Mutating a nanobody against a BrnT family toxin

A loop tyrosine, flanked by phenylalanines, marks the site where this nanobody is modelled on its target, a bacterial BrnT family toxin. Every structure here, and every gain, loss or tie in binding, comes from computation rather than measurement.

Target sequence: MNVLYQLQGVEFEWDVNKAQSNLEKHGVTFEEAAEVFFDPFYQFGDATPMTNISCEQRQFIIGYSLQQRLLLVVYVERTQKNRIISARLATRTERKLYEQA

Starting nanobody: QVQLQESGGGLVQAGGSLRLSCAASGSISSLAPRTWYRQAPGKQREWVATMTGFGFIIYASSVEGRFTLSRDNAKNTVYLQMNSLKPEDTAVYYCNLKQFFKNYWGQGTQVTVSS

Folding the sequences together gives this model.
């Protein structure tokens, strides 16, 4: 079941069960994950597996939420929406990459 | 590789306006934020405004309401319209592009606001 979520004119979506599982596992809601897209200093890159399987292009974004937590969010760009797949606190290594970029 | 070129700086009286341009060339992701910074002599570089790859524009409080970012996608160029300029806006203005954990900087354009 998909959730549609709009934040400051940007459209997001996610699976409700995935969002609940992510909260239980990582302590991060997808609503907070969406906030990362508004960090003017965000970093991003490809999250697509190296496999030979043609799969939906996944990207990651690293940035601060409004709760001042540095998050790594995995998402897929869909037709005029950003589908959030997972979200977690950034690791120490990822924080260093964010700060040095 | 990415190259950025600023233009549009100059000398202007307080209360005046200038429009800065940042032309980008090379392999550029549409997701890359386009940012203006400024640096006055003897001070740390200060963030001014960012246009994100998701259509969101954010301004520093010191310039909000006076400065406007815009873009021309056909020319791969962002513009900073600076209105109601003050002497404290005097600085070298740099455009910046971040992608794939790399920062790209232009060489800067001088803006001088006389009282």
């Amino acid at each position: 079941m998909n959730v549609l979520y709009q934040l400051q004119g940007v459209e997001f979506e996610w699976d409700v069960n995935k969002a609940q599982s992510n909260l239980e596992k990582h302590g991060v809601t997808f609503e907070e994950a969406a906030e990362v897209f508004f960090d003017p200093f965000y970093q991003f890159g490809d999250a697509t597996p190296m496999t030979n399987i043609s799969c939906e292009q996944r990207q990651f974004i690293i940035g601060y939420s409004l709760q001042q937590r540095l998050l790594l969010v995995v998402y897929v760009e869909r037709t005029q929406k950003n589908r959030i797949i997972s979200a977690r606190l950034a690791t120490r290594t990822e924080r260093k990459l964010y700060e040095q970029a | 590789q990415v190259q950025l070129q600023e233009s549009g700086g100059g000398l202007v009286q307080a209360g005046g306006s200038l429009r800065l341009s940042c032309a980008a060339s090379g392999s550029i992701s549409s997701l890359a934020p386009r940012t203006w910074y400024r640096q006055a002599p003897g001070k740390q570089r200060e963030w001014v405004a960012t246009m994100t790859g998701f259509g969101f524009i954010i301004y520093a409080s010191s310039v909000e309401g006076r400065f406007t970012l815009s873009r021309d996608n056909a020319k791969n160029t962002v513009y900073l319209q600076m209105n109601s300029l003050k002497p404290e806006d005097t600085a070298v203005y740099y455009c910046n592009l971040k992608q794939f954990f790399k920062n790209y900087w232009g060489q800067g354009t001088q803006v001088t606001v006389s009282s």

Numbering runs sequentially along each chain and follows no antibody scheme. All mutations are in the binder, and each mutant is compared with the template, the best design so far.

Q: Leu31 in CDR1 rests on target Phe44, and its backbone hydrogen-bonds to target Tyr42. Is predicted binding tighter or looser after Leu31 to Met?

A: Neither, really, so the template stays. Methionine keeps both interactions and adds packing against target Tyr42 and Tyr75. Binder Asn103 loses its hydrogen bond to the backbone of target Ala101, which may offset the gain.

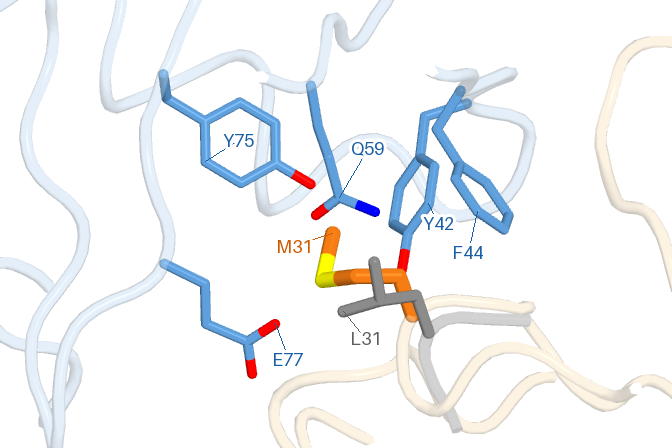
Leu31 to Met near target Tyr42, Phe44 and Tyr75, with the old side chain gray, the new one orange and target residues blue. Throughout, dashed lines are the polar contacts of just the one model drawn; the discussion ignores those that don't recur across predictions.

Q: Phe54 in CDR2 nestles among target Phe37, Tyr42, Ile61, Tyr75 and Asn82. Does Phe54 to Leu hurt or help modelled binding?

A: It hurts badly, and the mutant cannot be placed reliably on the target. In this template, leucine probably leaves too much of the largely aromatic pocket empty.

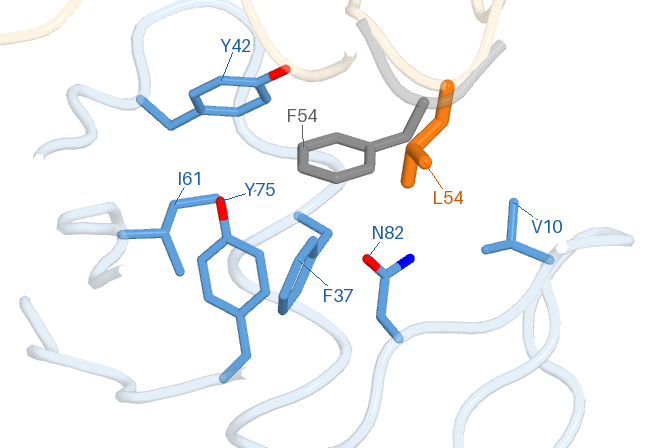
Phe54 to Leu, with target Phe37, Tyr42, Ile61 and Tyr75.

Q: So if I introduce Phe54 to Val in that pocket, plus Ile57 to Thr at a CDR2 position with no steady contact, does predicted binding go down?

A: Yes, it drops, and the binding pose becomes uncertain. Valine may underfill the pocket, though the threonine could share the blame.

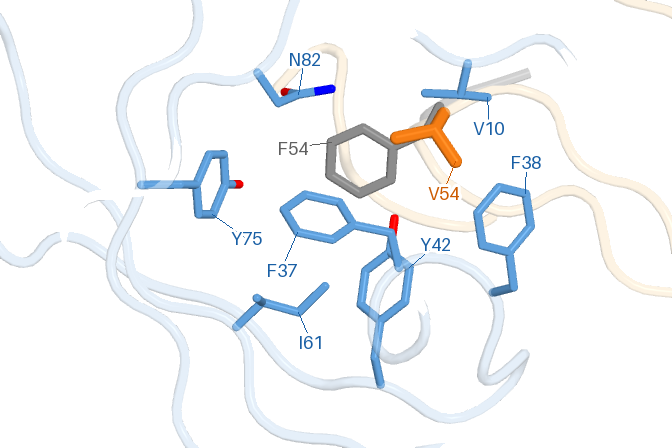
Phe54 to Val, with target Phe37, Tyr42, Ile61 and Tyr75.

Q: Lys98 in CDR3 only grazes target Phe41, Gln43, Phe44 and Ala101. Does Lys98 to Arg weaken or strengthen the predicted grip?

A: Neither, the grip is essentially unchanged, and the lysine stays. Arginine hydrogen-bonds to the backbone of target Pro40 and Tyr42 and lies against Phe41 and Gln43. The cost of taking its charged group out of water may cancel the benefit.

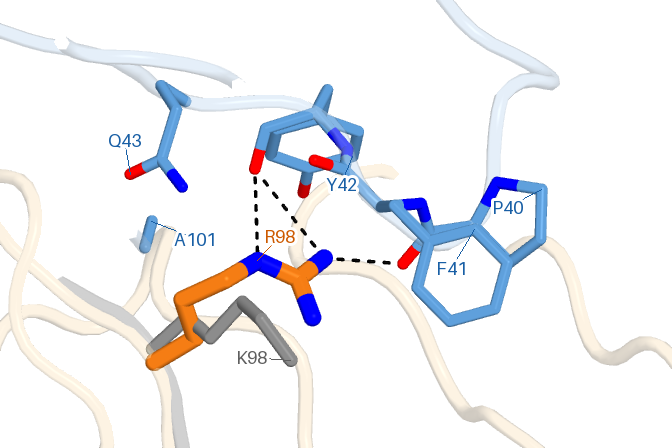
Lys98 to Arg, with target Pro40, Phe41, Tyr42 and Gln43.

Q: Ile58 in CDR2 leans on target Pro40. Is binding expected to be tighter or looser after Ile58 to Asp?

A: Looser, with no dependable model of the complex. A carboxylate is probably a poor neighbour for the nonpolar proline ring.

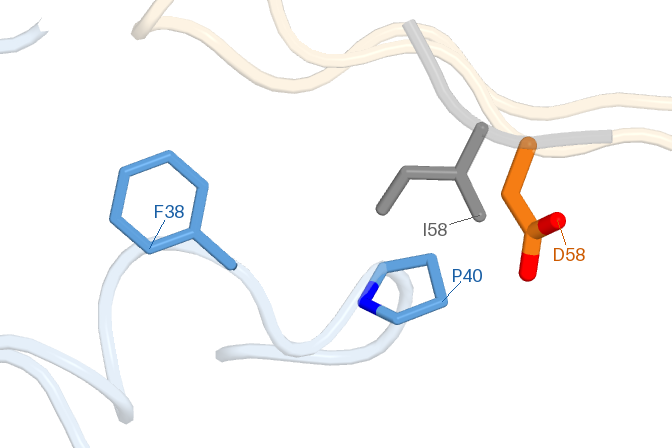
Ile58 to Asp, with target Phe38 and Pro40.

Q: Thr52 in CDR2 sits against target Tyr42. Does Thr52 to Tyr hurt or help predicted binding?

A: It hurts severely, and no convincing pose emerges. The space that holds a threonine may be too tight for an aromatic ring.

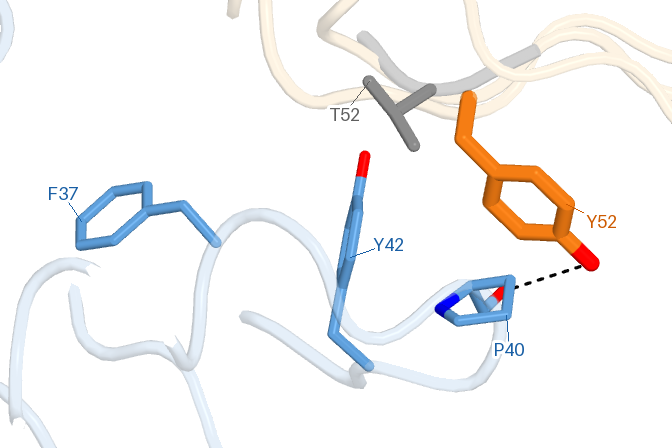
Thr52 to Tyr, with target Phe37, Pro40 and Tyr42.

Q: Phe56 in CDR2 touches target Gln8 and Phe38. If I introduce Phe56 to His, does computed binding go down?

A: No, it goes up, and this mutant becomes the template. Histidine keeps both contacts and adds a hydrogen bond to Gln8. A polar ring seems to suit a spot between an amide and an aromatic side chain.

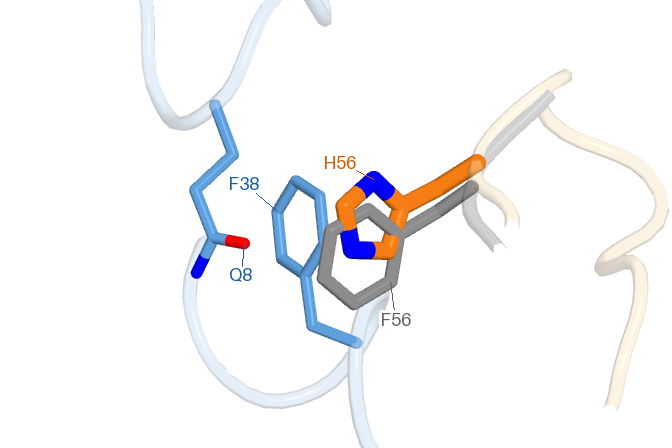
Phe56 to His, with target Gln8 and Phe38.

Q: Ser29 in CDR1 touches target Phe44, while Ile58 meets target Pro40. Do Ser29 to Asp and Ile58 to Val together weaken or strengthen the modelled grip?

A: Neither, so the template stands. Aspartate still touches Phe44, valine has no lasting contact, and binder His56 stops packing against target Gln8. Those contacts appear dispensable, unless opposing effects cancel.

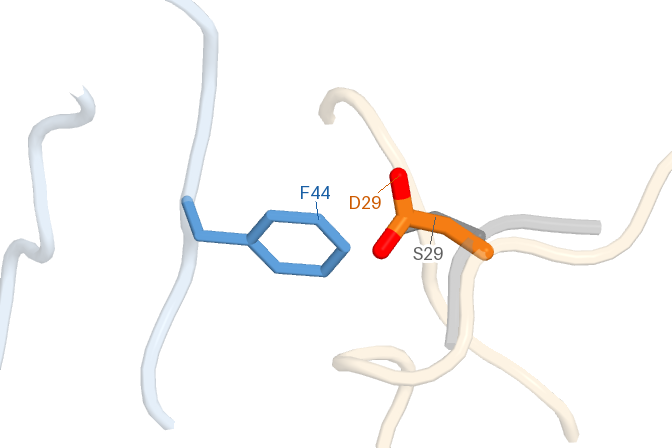
Ser29 to Asp, with target Phe44.

Q: Also in CDR1, Pro33 lies against target Tyr42 and Phe44, the latter shared with Ser29. Is predicted binding tighter or looser after Ser29 to Thr with Pro33 to Asp?

A: Much looser, and the pose is in doubt. Trading a rigid, nonpolar proline for a charge beside aromatic rings is the likelier cause, but neither mutation is tested alone.

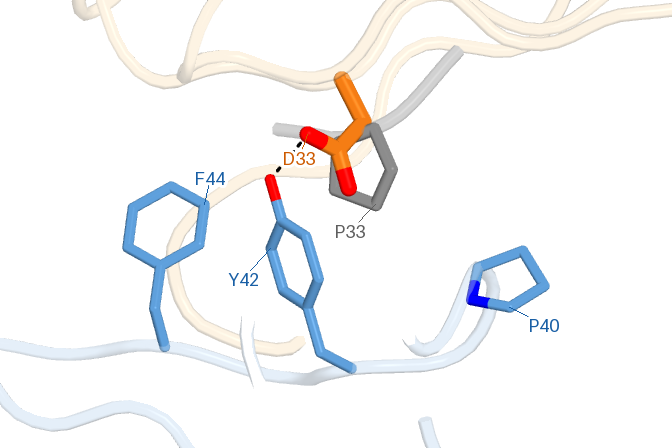
Pro33 to Asp, with target Pro40, Tyr42 and Phe44.

Q: Back at Ile58, which rests on target Pro40, does Ile58 to Ala hurt or help computed binding?

A: It helps, and alanine joins the template. Its methyl group still reaches Pro40, while binder His56 loses its hydrogen bond and packing with target Gln8. The contacts do not explain the improvement.

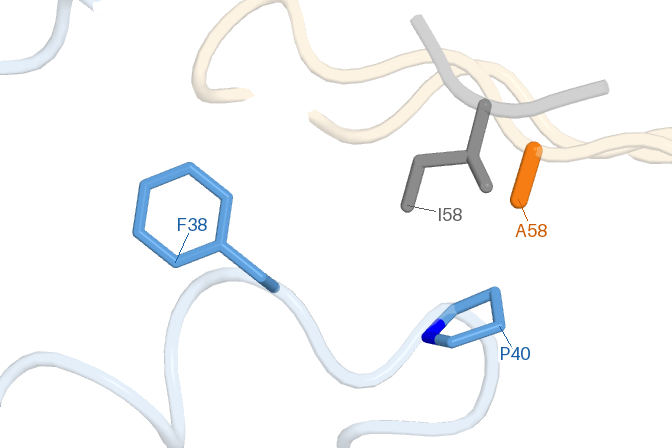
Ile58 to Ala, with target Phe38 and Pro40.

Q: Phe101 in CDR3 fits against target Gln43, Phe60, Ile62 and Leu97. If I introduce Phe101 to Ser, along with Ser29 to Tyr beside target Phe44, does predicted binding go down?

A: Yes, steeply, leaving no trustworthy pose. Serine probably leaves a hydrophobic patch uncovered, although the bulky tyrosine could also interfere.

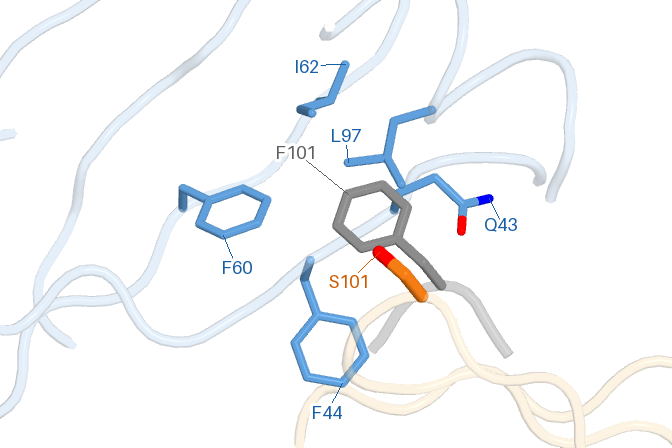
Phe101 to Ser, with target Gln43, Phe60, Ile62 and Leu97.

Q: In CDR3, Lys98 brushes target Gln43, Phe44 and Ala101, and Phe100 covers target Phe44 and Gly45. Do Lys98 to Arg and Phe100 to Tyr weaken or strengthen the expected grip?

A: They strengthen it, and both enter the template. Arginine again bonds to the backbone of target Pro40 and Tyr42 and packs against Phe41 and Gln43, while tyrosine keeps the old ring's contacts. Binder Leu31, Pro33 and Phe54 let go of target Gln59, Phe44 and Asn82, respectively. Arginine alone was neutral in an earlier template, so the gain may come from the tyrosine, the pairing or the changed surroundings.

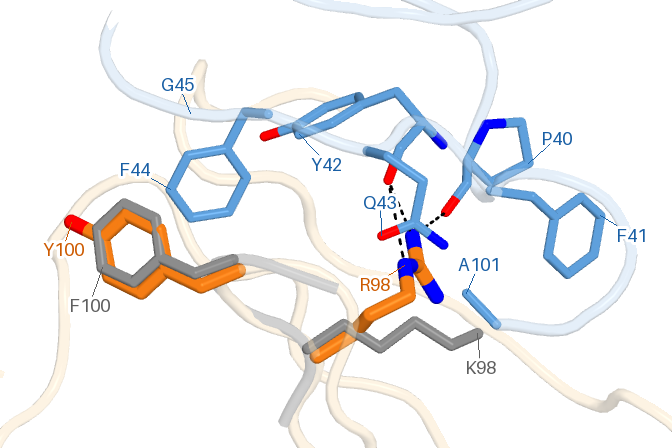
Lys98 to Arg and Phe100 to Tyr, with target Pro40, Tyr42, Phe44 and Gly45.

Q: Thr52 contacts target Tyr42, and Tyr100 contacts target Phe44 and Gly45. Is modelled binding tighter or looser after Thr52 to Arg with Tyr100 to Phe?

A: Far looser, with no reliable placement. Phenylalanine served at position 100 in earlier templates, so suspicion falls mainly on the long, charged arginine.

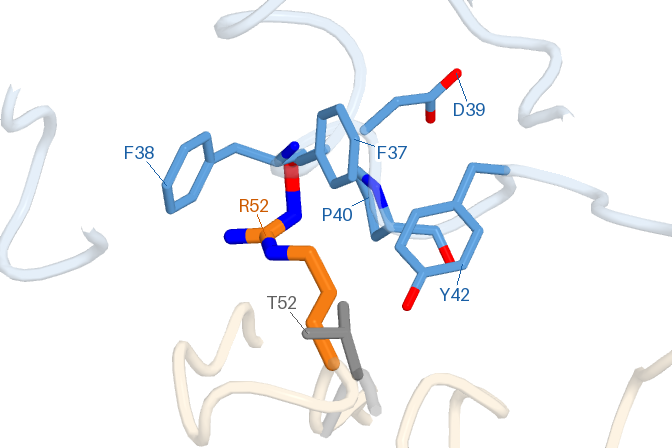
Thr52 to Arg, with target Phe37, Pro40 and Tyr42.

Q: At that same contact with target Tyr42, does Thr52 to Asp alone hurt or help predicted binding?

A: It hurts greatly, and the pose is again unresolved. Aspartate is close to threonine in size, so this position seems to reject charge as well as bulk.

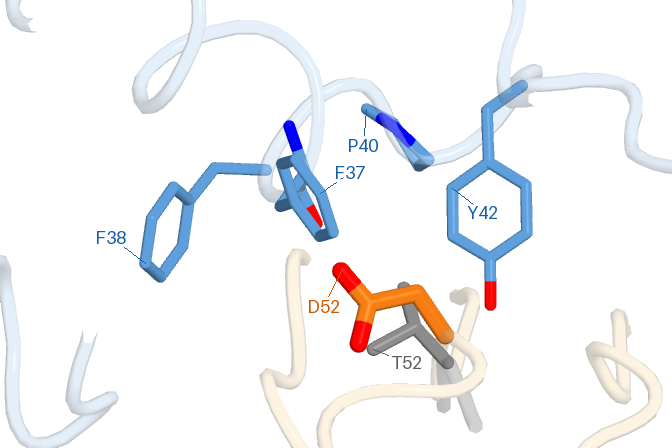
Thr52 to Asp, laid onto the template's pose, with target Phe37, Pro40 and Tyr42.

Q: Leu31 touches target Phe44 and bonds through its backbone to Tyr42, while Phe54 contacts target Phe37, Tyr42, Ile61 and Tyr75. If I introduce Leu31 to Met with Phe54 to Leu, does computed binding go down?

A: No, it goes up, and both are carried forward. Met31 keeps the backbone bond and packs against target Phe37, Tyr42 and Phe44. Leu54 meets target Val10 and Phe37, and binder His56 regains its hydrogen bond to target Gln8. Separately, in the starting design, these mutations were neutral and very harmful, respectively. Methionine may fill space the ring vacates, though the intervening mutations could matter too.

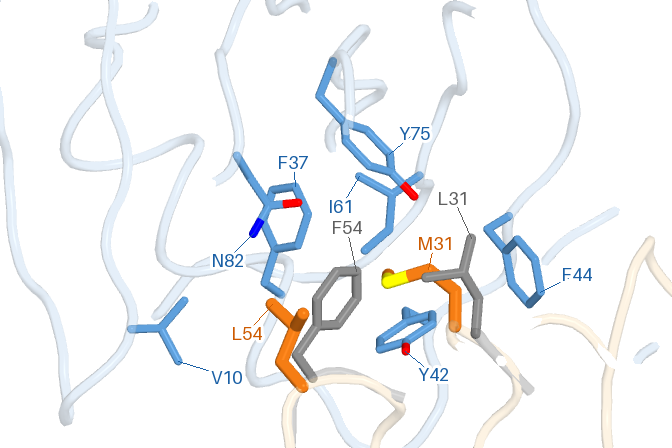
Leu31 to Met and Phe54 to Leu, with target Val10, Phe37, Tyr42 and Phe44.

Q: Ser30 in CDR1 hydrogen-bonds to target Glu77. Does Ser30 to Arg weaken or strengthen the predicted grip?

A: Neither, and serine stays. Arginine forms a salt bridge with Glu77, but competition from water may make that worth no more than the original bond.

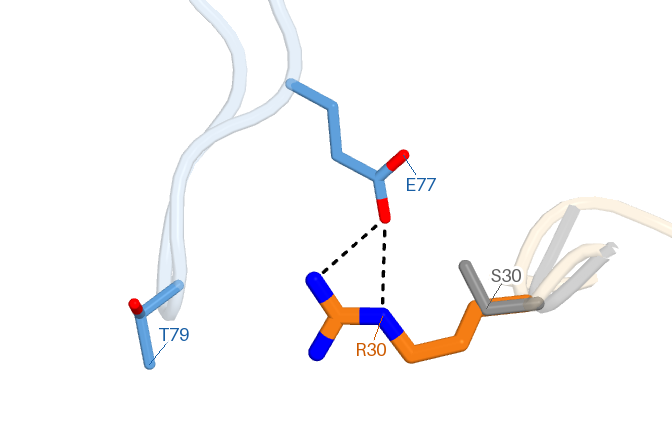
Ser30 to Arg, with target Glu77 and Thr79.

Q: Tyr100 lies over target Phe44 and Gly45. Is binding expected to be tighter or looser after Tyr100 to Ile?

A: Much looser. Isoleucine loses Gly45 and scarcely reaches Phe44. Hydrophobicity alone seems insufficient, perhaps because a flat ring fits best over the strand where glycine leaves it open.

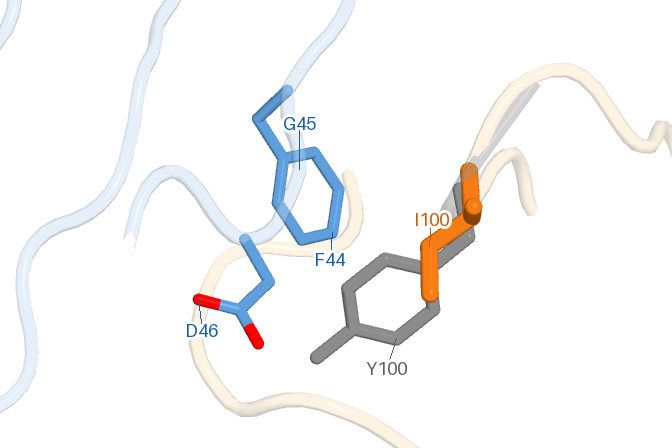
Tyr100 to Ile, with target Phe44, Gly45 and Asp46.

Q: Arg98 bonds to the backbone of target Pro40 and Tyr42, and Tyr100 covers target Phe44 and Gly45. Do Arg98 to Lys and Tyr100 to Thr hurt or help modelled binding?

A: They hurt considerably, so the template stays. Lysine gives up the backbone bonds, and threonine only skims Phe44. Given the isoleucine result, losing the ring could be enough, but the effects are not separated.

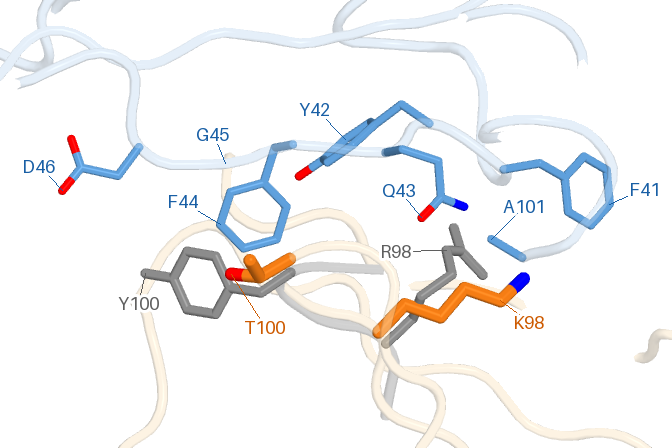
Arg98 to Lys and Tyr100 to Thr, with target Tyr42, Gln43, Phe44 and Gly45.

The best design carries Leu31 to Met, Phe54 to Leu, Phe56 to His, Ile58 to Ala, Lys98 to Arg and Phe100 to Tyr. It is predicted to bind far better than the start, with a confidently modelled interface.

Final nanobody: QVQLQESGGGLVQAGGSLRLSCAASGSISSMAPRTWYRQAPGKQREWVATMTGLGHIAYASSVEGRFTLSRDNAKNTVYLQMNSLKPEDTAVYYCNLRQYFKNYWGQGTQVTVSS

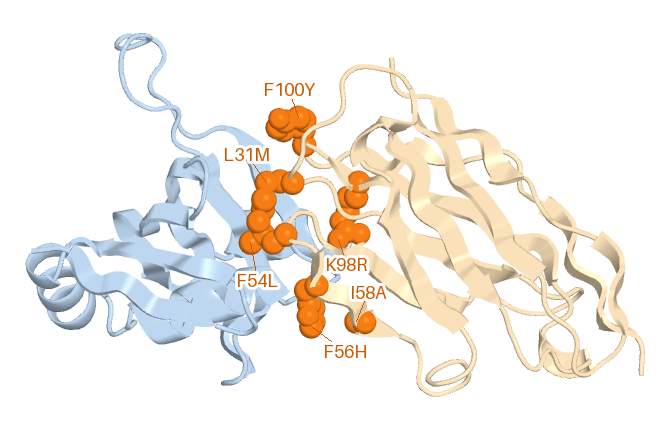
The final complex, with the target pale blue, the binder pale orange and side chains that differ from the start as orange spheres.

The predictions favor a binder that wraps the target from Phe37 to Gly45. Around target Tyr42, they favor backbone hydrogen bonds from binder positions 31 and 53, a small, uncharged Thr52, and the pairing of Met31 with Leu54. In CDR3, they favor Arg98 together with Tyr100, whose ring covers target Phe44 and Gly45. Binder Pro33 and Phe101, the latter against target Phe60, Ile62 and Leu97, look worth keeping, though each is only replaced alongside another mutation. A polar ring at binder position 56 suits target Gln8, and alanine at 58 suits target Pro40.

The predictions argue against bulk or charge at binder position 52, aspartate at 58, losing the ring at 100, and shrinking 54 without support nearby. An added hydrogen bond or salt bridge does not by itself promise tighter predicted binding.